# Tuning a minibinder against an AraC family regulator

The target is an AraC family transcriptional regulator from Chloroflexota, or possibly one domain of it. Its binding site spans helices, strands and loops, and mixes hydrophobic side chains with charged ones.

Target sequence: MEPRIESKHAFTVAGKLYHGNNENQEVAQLWGGAGSWMEQIQAIAEPEAAYGVMGNIDMDSGVFDYLAGLAVVEDAPTPEGLDRWSIPAQTYAVFTCTLPTLMQAFHSAYETWLPQSGYRRAGGPEFELYGPAFDPNDPGSQMEIWIPVQAG

Starting binder: MSLWEMLVAAITLRQIYRIKYENGIPKDDPELSVMLDEIIEKEYTAEDMYEVFQEFLKKLKRRR

The predicted pose of the binder on its target:
Amino acid sequence: MEPRIESKHAFTVAGKLYHGNNENQEVAQLWGGAGSWMEQIQAIAEPEAAYGVMGNIDMDSGVFDYLAGLAVVEDAPTPEGLDRWSIPAQTYAVFTCTLPTLMQAFHSAYETWLPQSGYRRAGGPEFELYGPAFDPNDPGSQMEIWIPVQAG
Amino acid sequence: MSLWEMLVAAITLRQIYRIKYENGIPKDDPELSVMLDEIIEKEYTAEDMYEVFQEFLKKLKRRR
């Protein structure tokens, strides 16, 4: 599985944040409730794509942050009860996949491509991108994973 | 399995790879490589992946 390398300007995602270890599949619950939080931010959002942003992993406990959200205008206020995550400008390895192949995409990225690529993982969050072609009811619809990388 | 269950299982696998990578654990590690190969081959459910993740953390902590 060959990624493309893409630089992305800093951007902000707003939506619902989960902090924990996903013991009760809480990340799926964020997406299951997406109709509510998407409606709350539609006026400030770029609605053509949704993001699942993951980072701040505690390497001992496996506790992490995950934000299900939309990209928003940087200066717009975030509605009460929602959270935001400002993602720095970064270079990414971008892998195209589907939900049924998402596990294989992470495996390929970390175990096959990254060790042989001449890149290493950069700091910062990684994310799934659910673009206009994505349909959560169509297992063949395309999505992407974006992994921050740097030379070396 | 629903598409949301596929997402949850994949996110759990991502956690394992992230922690493995950040701890500098080599690709051919004799204990963890076998575990990861089994995960990919068996198509574990979201619930099974949480249990696998807890086992991974226990193995990692024993190395410290």

The binder has 64 residues and three helices. Helix 1 lies across the site, reaching from the target's Trp31 and Pro136 to its Tyr110 and Arg121. Each trial mutates the best binder so far, called the parent. All structures and binding effects here are model predictions, and experiments might show something different.

## Helix 3 and the start of helix 1

Q: Would the A46K and F53Y variant bind the target more weakly than the parent, or more strongly?

A: More weakly, the model predicts. Both helix 3 positions keep their partners, 46 against the target's Gln25 and 53 against its Gly62, so the added charge and hydroxyl find nothing new. Elsewhere, the binder's Lys27 leaves target Glu111, and its Arg64 loses a salt bridge to target Asp60.

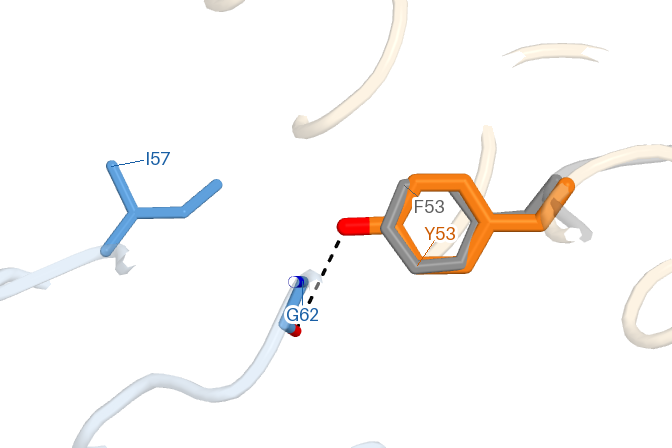
F53Y near the target's Ile57 and Gly62, with the old side chain in gray, the new one in orange and target residues in blue. In every panel, a dashed line is a polar contact in that particular model; the text counts only contacts that most of the models share.

Q: Does V8I strengthen or weaken the complex?

A: It weakens the predicted complex. Isoleucine at this helix 1 position meets the same target residues as valine, Gln25 and Ala28, while the binder's Lys27 loses its hydrogen bond to the backbone of target Glu111. The extra carbon seems to have no gap to fill.

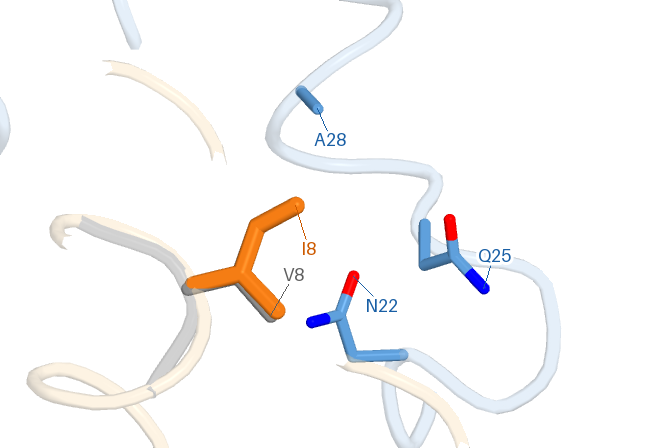
V8I beside the target's Asn22, Gln25 and Ala28.

Q: Imagine a binder that differs from the parent only by L3F and A9L. How would its affinity compare?

A: Its predicted affinity is higher, and it becomes the parent. The binder's Leu3 lies against the target's Leu99, Pro100 and the loop around Pro136. Phe3 keeps Leu99 and Pro136 but turns toward the target's Trp31, Tyr130 and Phe134, natural company for an aromatic ring. The binder's Leu9 rests on target Met103, which alanine only grazes. Either mutation could contribute.

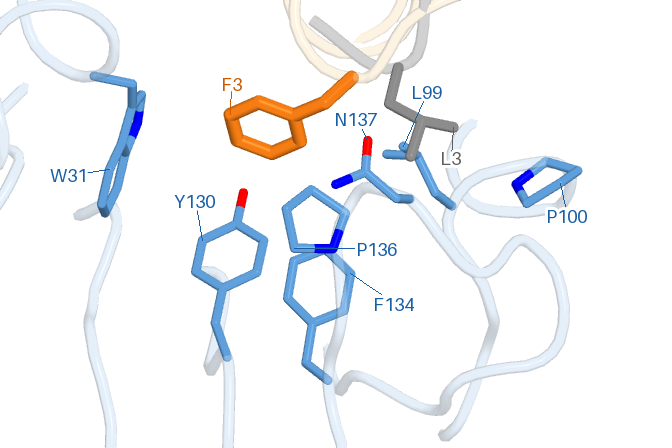
L3F among the target's Trp31, Leu99, Tyr130, Phe134 and Pro136.

## Along helix 1, the following loop and helix 2

Q: Hypothetically, would I19R with I40W make binding worse or better?

A: Worse, by prediction. The binder's Arg19 stays on target Met59 and adds a hydrogen bond to its backbone. On helix 2, Trp40 hydrogen-bonds to target His107, isoleucine's partner, and spreads onto Met103 and Gln104. But the binder's Tyr17 loses target Phe106, and its Tyr21 switches its hydrogen bond from the backbone of target Arg121 to that of Tyr110. The larger residues may be nudging helix 1 out of place.

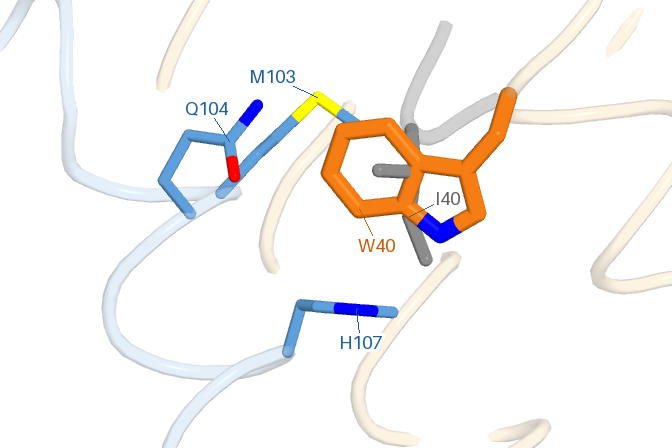
I40W by the target's Met103, Gln104 and His107, with the old binder laid onto the new pose.

Q: Is binding worse or better with K27Y and I39L?

A: Worse, the model suggests. In the binder's loop, Tyr27 keeps lysine's contact with target Glu111 and adds Pro115, though it gives up a positive charge near that glutamate. Position 39 only brushes target Met103 with either side chain, and the binder's Lys42 slips off that methionine. The contacts do not single out a cause.

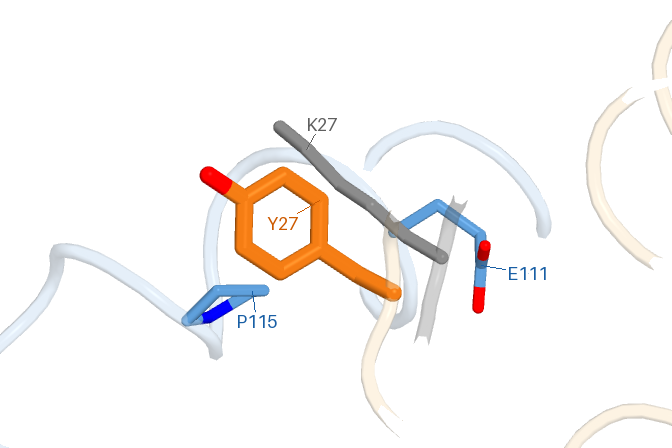
K27Y beside the target's Glu111 and Pro115.

Q: Do F3L and Q15M together raise, lower or preserve binding?

A: They lower predicted binding. The binder's Leu3 returns to the loop around target Pro136, abandoning Trp31, Tyr130 and Phe134. Its Met15 gains hydrophobic contact with the target's Met54 and Ile57, but cannot make glutamine's hydrogen bonds to Asn21 and the Gly62 backbone. Both losses are plausible causes.

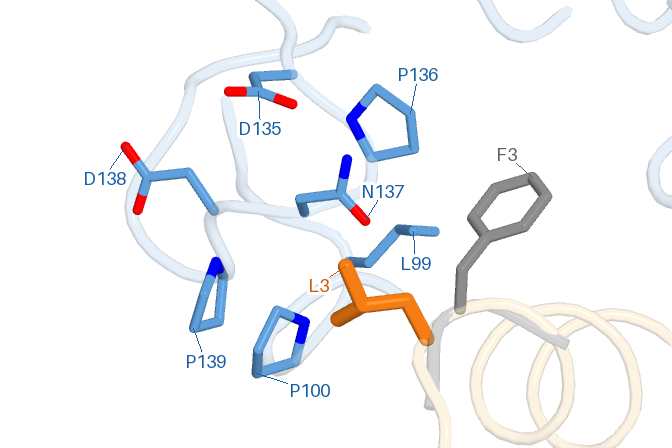
F3L near the target's Leu99, Pro100, Pro136, Asn137 and Pro139.

Q: Would the T12F variant bind more weakly than the parent, or more strongly?

A: More weakly, going by the prediction. The binder's Thr12 has no lasting contact with the target, whereas Phe12 reaches target Asn22. Meanwhile the binder's Tyr50 and Phe53 lose the target's Asn21 and Ser61, respectively. A bulky ring against this polar loop may disturb helix 3.

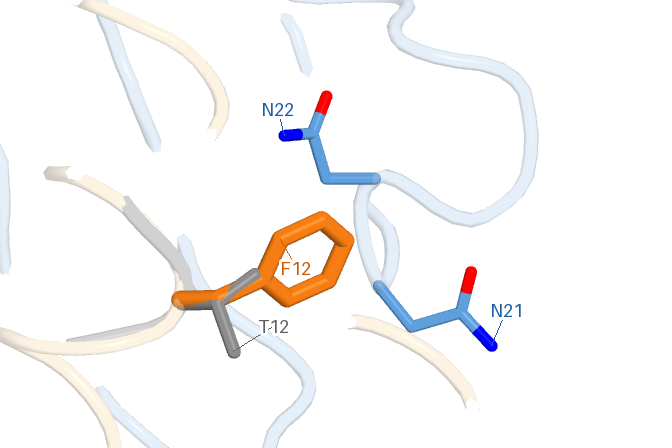
T12F next to the target's Asn21 and Asn22.

## Helix 3 and the aromatic contacts

Q: Do A46Y and L57F strengthen or weaken the complex?

A: They are predicted to weaken it greatly. In the parent, Ala46 skims the target's Gln25 and Leu57 rests on its Ser61. The variant cannot be placed reliably on the target, so its contacts are uncertain. Helix 3 may lack room for one or both rings.

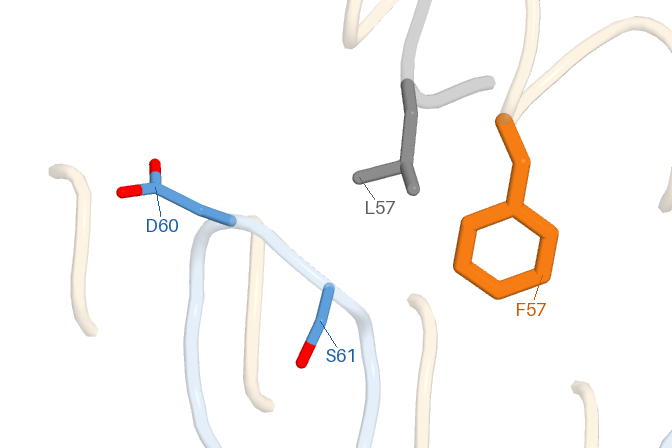
L57F near the target's Asp60 and Ser61.

Q: Imagine the parent with only Y17F and F53L changed. How would its affinity compare?

A: It is expected to be much lower. The binder's Phe17 still lies against the target's Phe106, His107, Tyr110 and Glu111, but lacks the hydroxyl that bonds to His107. Its Leu53 only grazes target Asn21, where phenylalanine covers Asn21, Ser61 and Gly62. The trial cannot separate these losses.

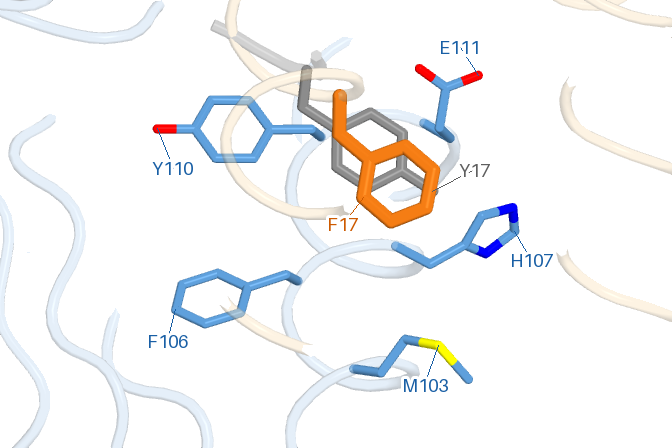
Y17F against the target's Phe106, His107, Tyr110 and Glu111.

Q: Hypothetically, would Y50F make binding worse or better?

A: Much worse, the model predicts. The helix 3 ring still sits against the target's Asn21 and Glu23, while the binder's Phe53 loses target Ser61. The hydroxyl may suit this polar patch, and it bonds to Asn21 in the starting design. The parent shows no such bond, however, so the size of the drop is unexplained.

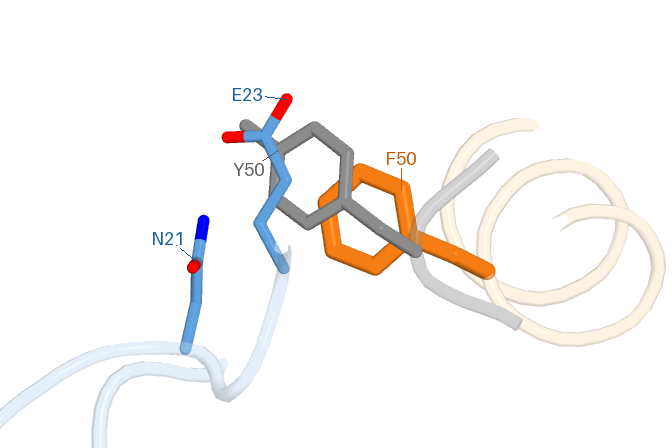
Y50F beside the target's Asn21 and Glu23.

## The hydrophobic face of helix 1

Q: Is binding worse or better with L7V?

A: Worse, as modelled. The binder's Leu7 presses against target Val27. The shorter valine only skims that residue and others around it, including the target's Trp31, Tyr66 and Leu99. It probably leaves the space underfilled.

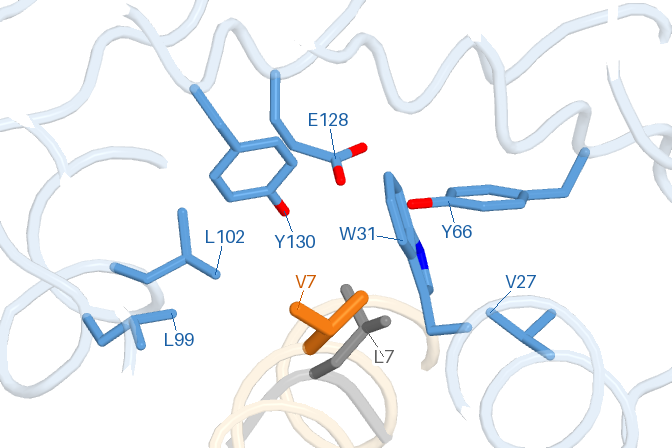
L7V among the target's Val27, Trp31, Tyr66, Leu99 and Tyr130.

Q: Do L7K and Y17F raise, lower or preserve binding?

A: They lower predicted binding sharply. The binder's Lys7 trades target Val27 for Trp31, hydrogen bonds to Tyr66 and Tyr130, and a salt bridge to Glu128. Those bonds may not repay the cost of burying a charge. The binder's Phe17 again loses the hydrogen bond to target His107, so lysine cannot be blamed on its own.

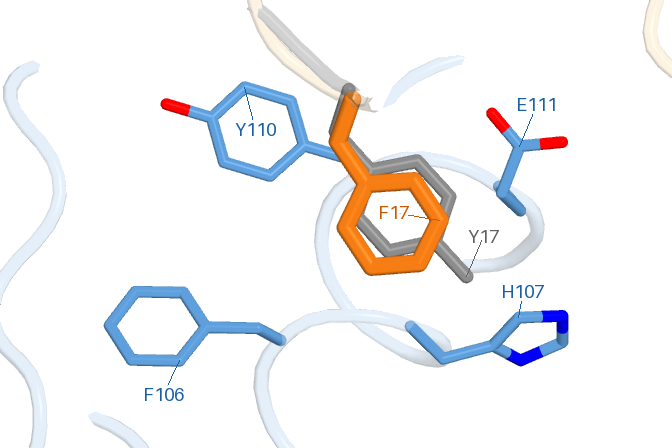
Y17F with the target's Phe106, His107, Tyr110 and Glu111.

## The binder's loops and helix 2

Q: Would the K42S and Q54M variant bind more weakly or more strongly?

A: Probably neither, as predicted binding is roughly equal, and the parent stays. Shortening the binder's loop residue 42 leaves only a glancing contact with target Met103. On helix 3, Met54 gives up glutamine's faint contact with target Asn21. Both contacts look dispensable.

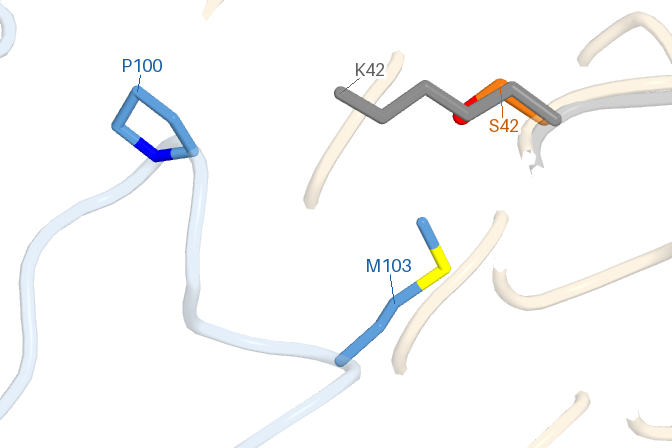
K42S near the target's Pro100 and Met103.

Q: Does R64K strengthen or weaken the complex?

A: It does neither in the model, and the parent stays. The binder's terminal Arg64 forms a salt bridge with target Asp60, while lysine holds no stable contact. A bridge at a chain end, probably mobile and wet, may be worth little.

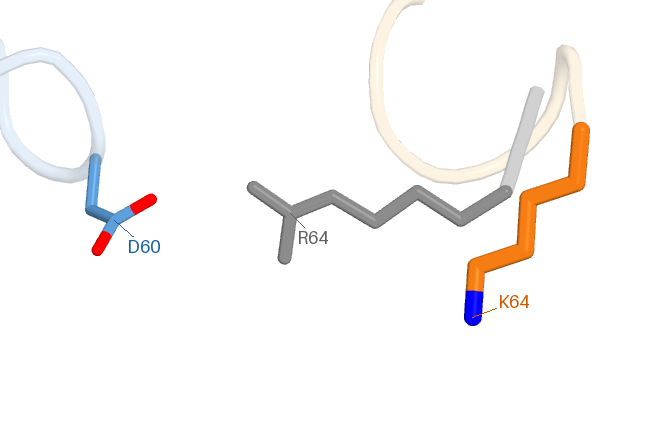
R64K near the target's Asp60.

Q: Imagine a binder that differs from the parent only by I40V. How would its affinity compare?

A: Its computed affinity is lower. Valine still touches target His107, but the binder's Lys42 and Phe53 lose the target's Met103 and Ser61, respectively. The shorter side chain may seat helix 2 less snugly, though the contacts give little direct evidence.

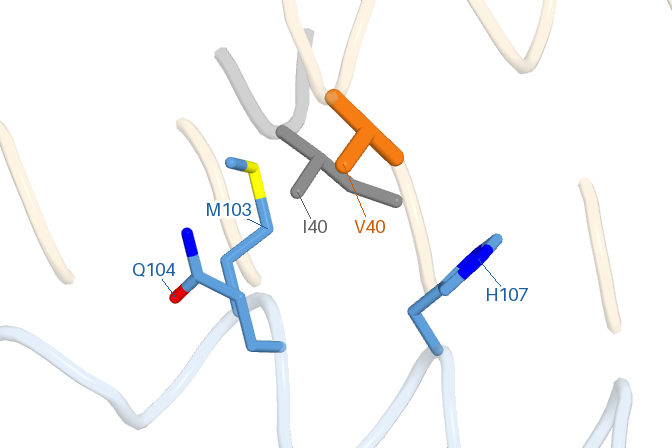
I40V beside the target's Met103, Gln104 and His107.

Q: Hypothetically, would K27P make binding worse or better?

A: Better, by prediction, and this variant becomes the parent. The binder's Pro27 keeps lysine's contact with target Glu111 and adds Pro115. Tyrosine reaches the same residues in the unsuccessful pairing with I39L, so contact alone may not be the explanation. Proline's compact ring may also stiffen the loop in a useful shape.

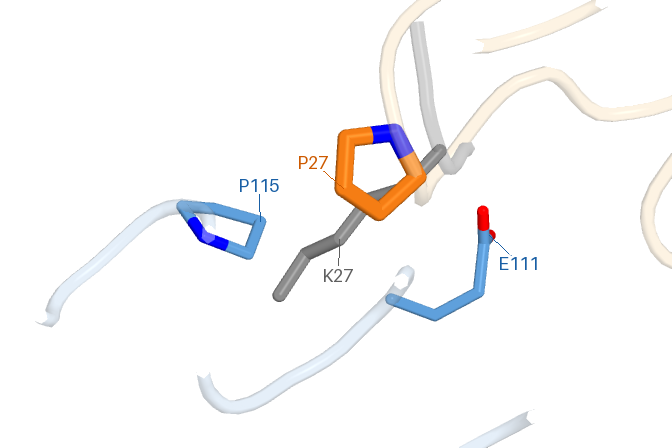
K27P against the target's Glu111 and Pro115.

## Helix 1 and the target's polar loops

Q: Is binding worse or better with Q15L?

A: Far worse, the model predicts. The binder's Leu15 keeps target Phe64 and gains Met54 and Ile57, but loses glutamine's hydrogen bond to the Gly62 backbone. Methionine makes a similar trade in the earlier pairing with F3L. Hydrophobic contact seems a poor substitute for satisfying that backbone.

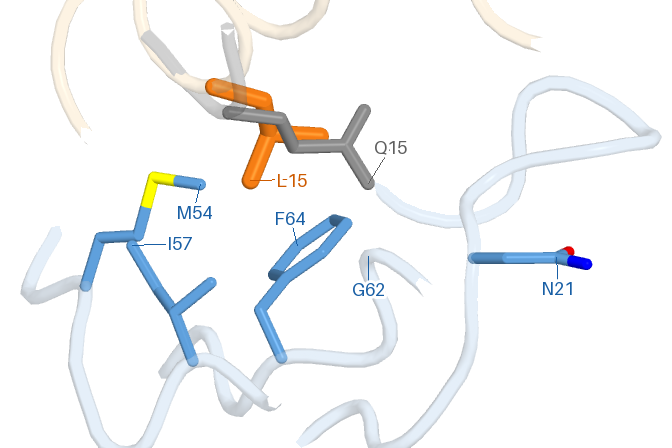
Q15L among the target's Met54, Ile57, Gly62 and Phe64.

Q: Do V8S and Y50F raise, lower or preserve binding?

A: They lower predicted binding. The binder's Ser8 stays on target Gln25, and its Phe50 on Asn21 and Glu23. However, the binder's Phe3, Leu7 and Leu9 lose the target's Trp31, Val27 and Met103, respectively, suggesting that helix 1 shifts. Y50F alone is harmful in the previous parent, so serine's share is unclear.

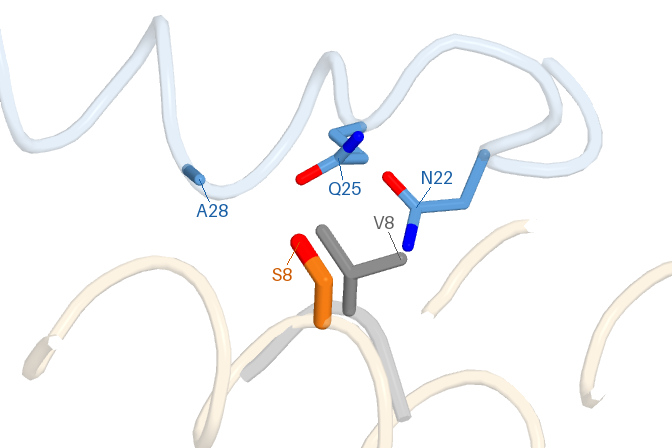
V8S beside the target's Asn22, Gln25 and Ala28.

## What this target wants

The best design carries L3F, A9L and K27P. Its modelled interface is confident, and it is predicted to bind far better than the starting binder.

Final binder: MSFWEMLVLAITLRQIYRIKYENGIPPDDPELSVMLDEIIEKEYTAEDMYEVFQEFLKKLKRRR

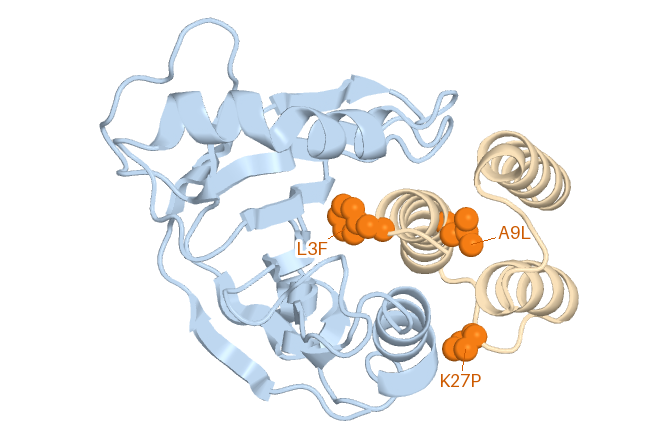
The final complex, with the target in pale blue, the binder in pale orange and side chains that differ from the start as orange spheres.

The predictions favor a binder whose helix 1 carries the interface, beginning with a well-fitted hydrophobic face. Its Phe3 sits among the target's Trp31, Tyr130 and Phe134, and its Leu9 on Met103, although their benefit is seen only as a pair. Leucine suits binder position 7, and valine suits position 8.

Farther along, they favor keeping polar groups. The binder's Gln15 bonds to the backbone of target Gly62, and its Tyr17 bonds to His107, though Tyr17 is never changed alone. The binder's Arg14 bridges to the target's Glu126 and Glu128, and its Lys20 to Glu111, but neither is tested.

Outside helix 1, the binder does best in the model with proline at 27, isoleucine at 40 and tyrosine at 50, while positions 42, 54 and 64 tolerate the changes tried. The predictions argue against a hydrophobic residue at 15, a shorter one at 7 or 40, removing the hydroxyl at 50, and adding rings at 12 or at 46 and 57 together.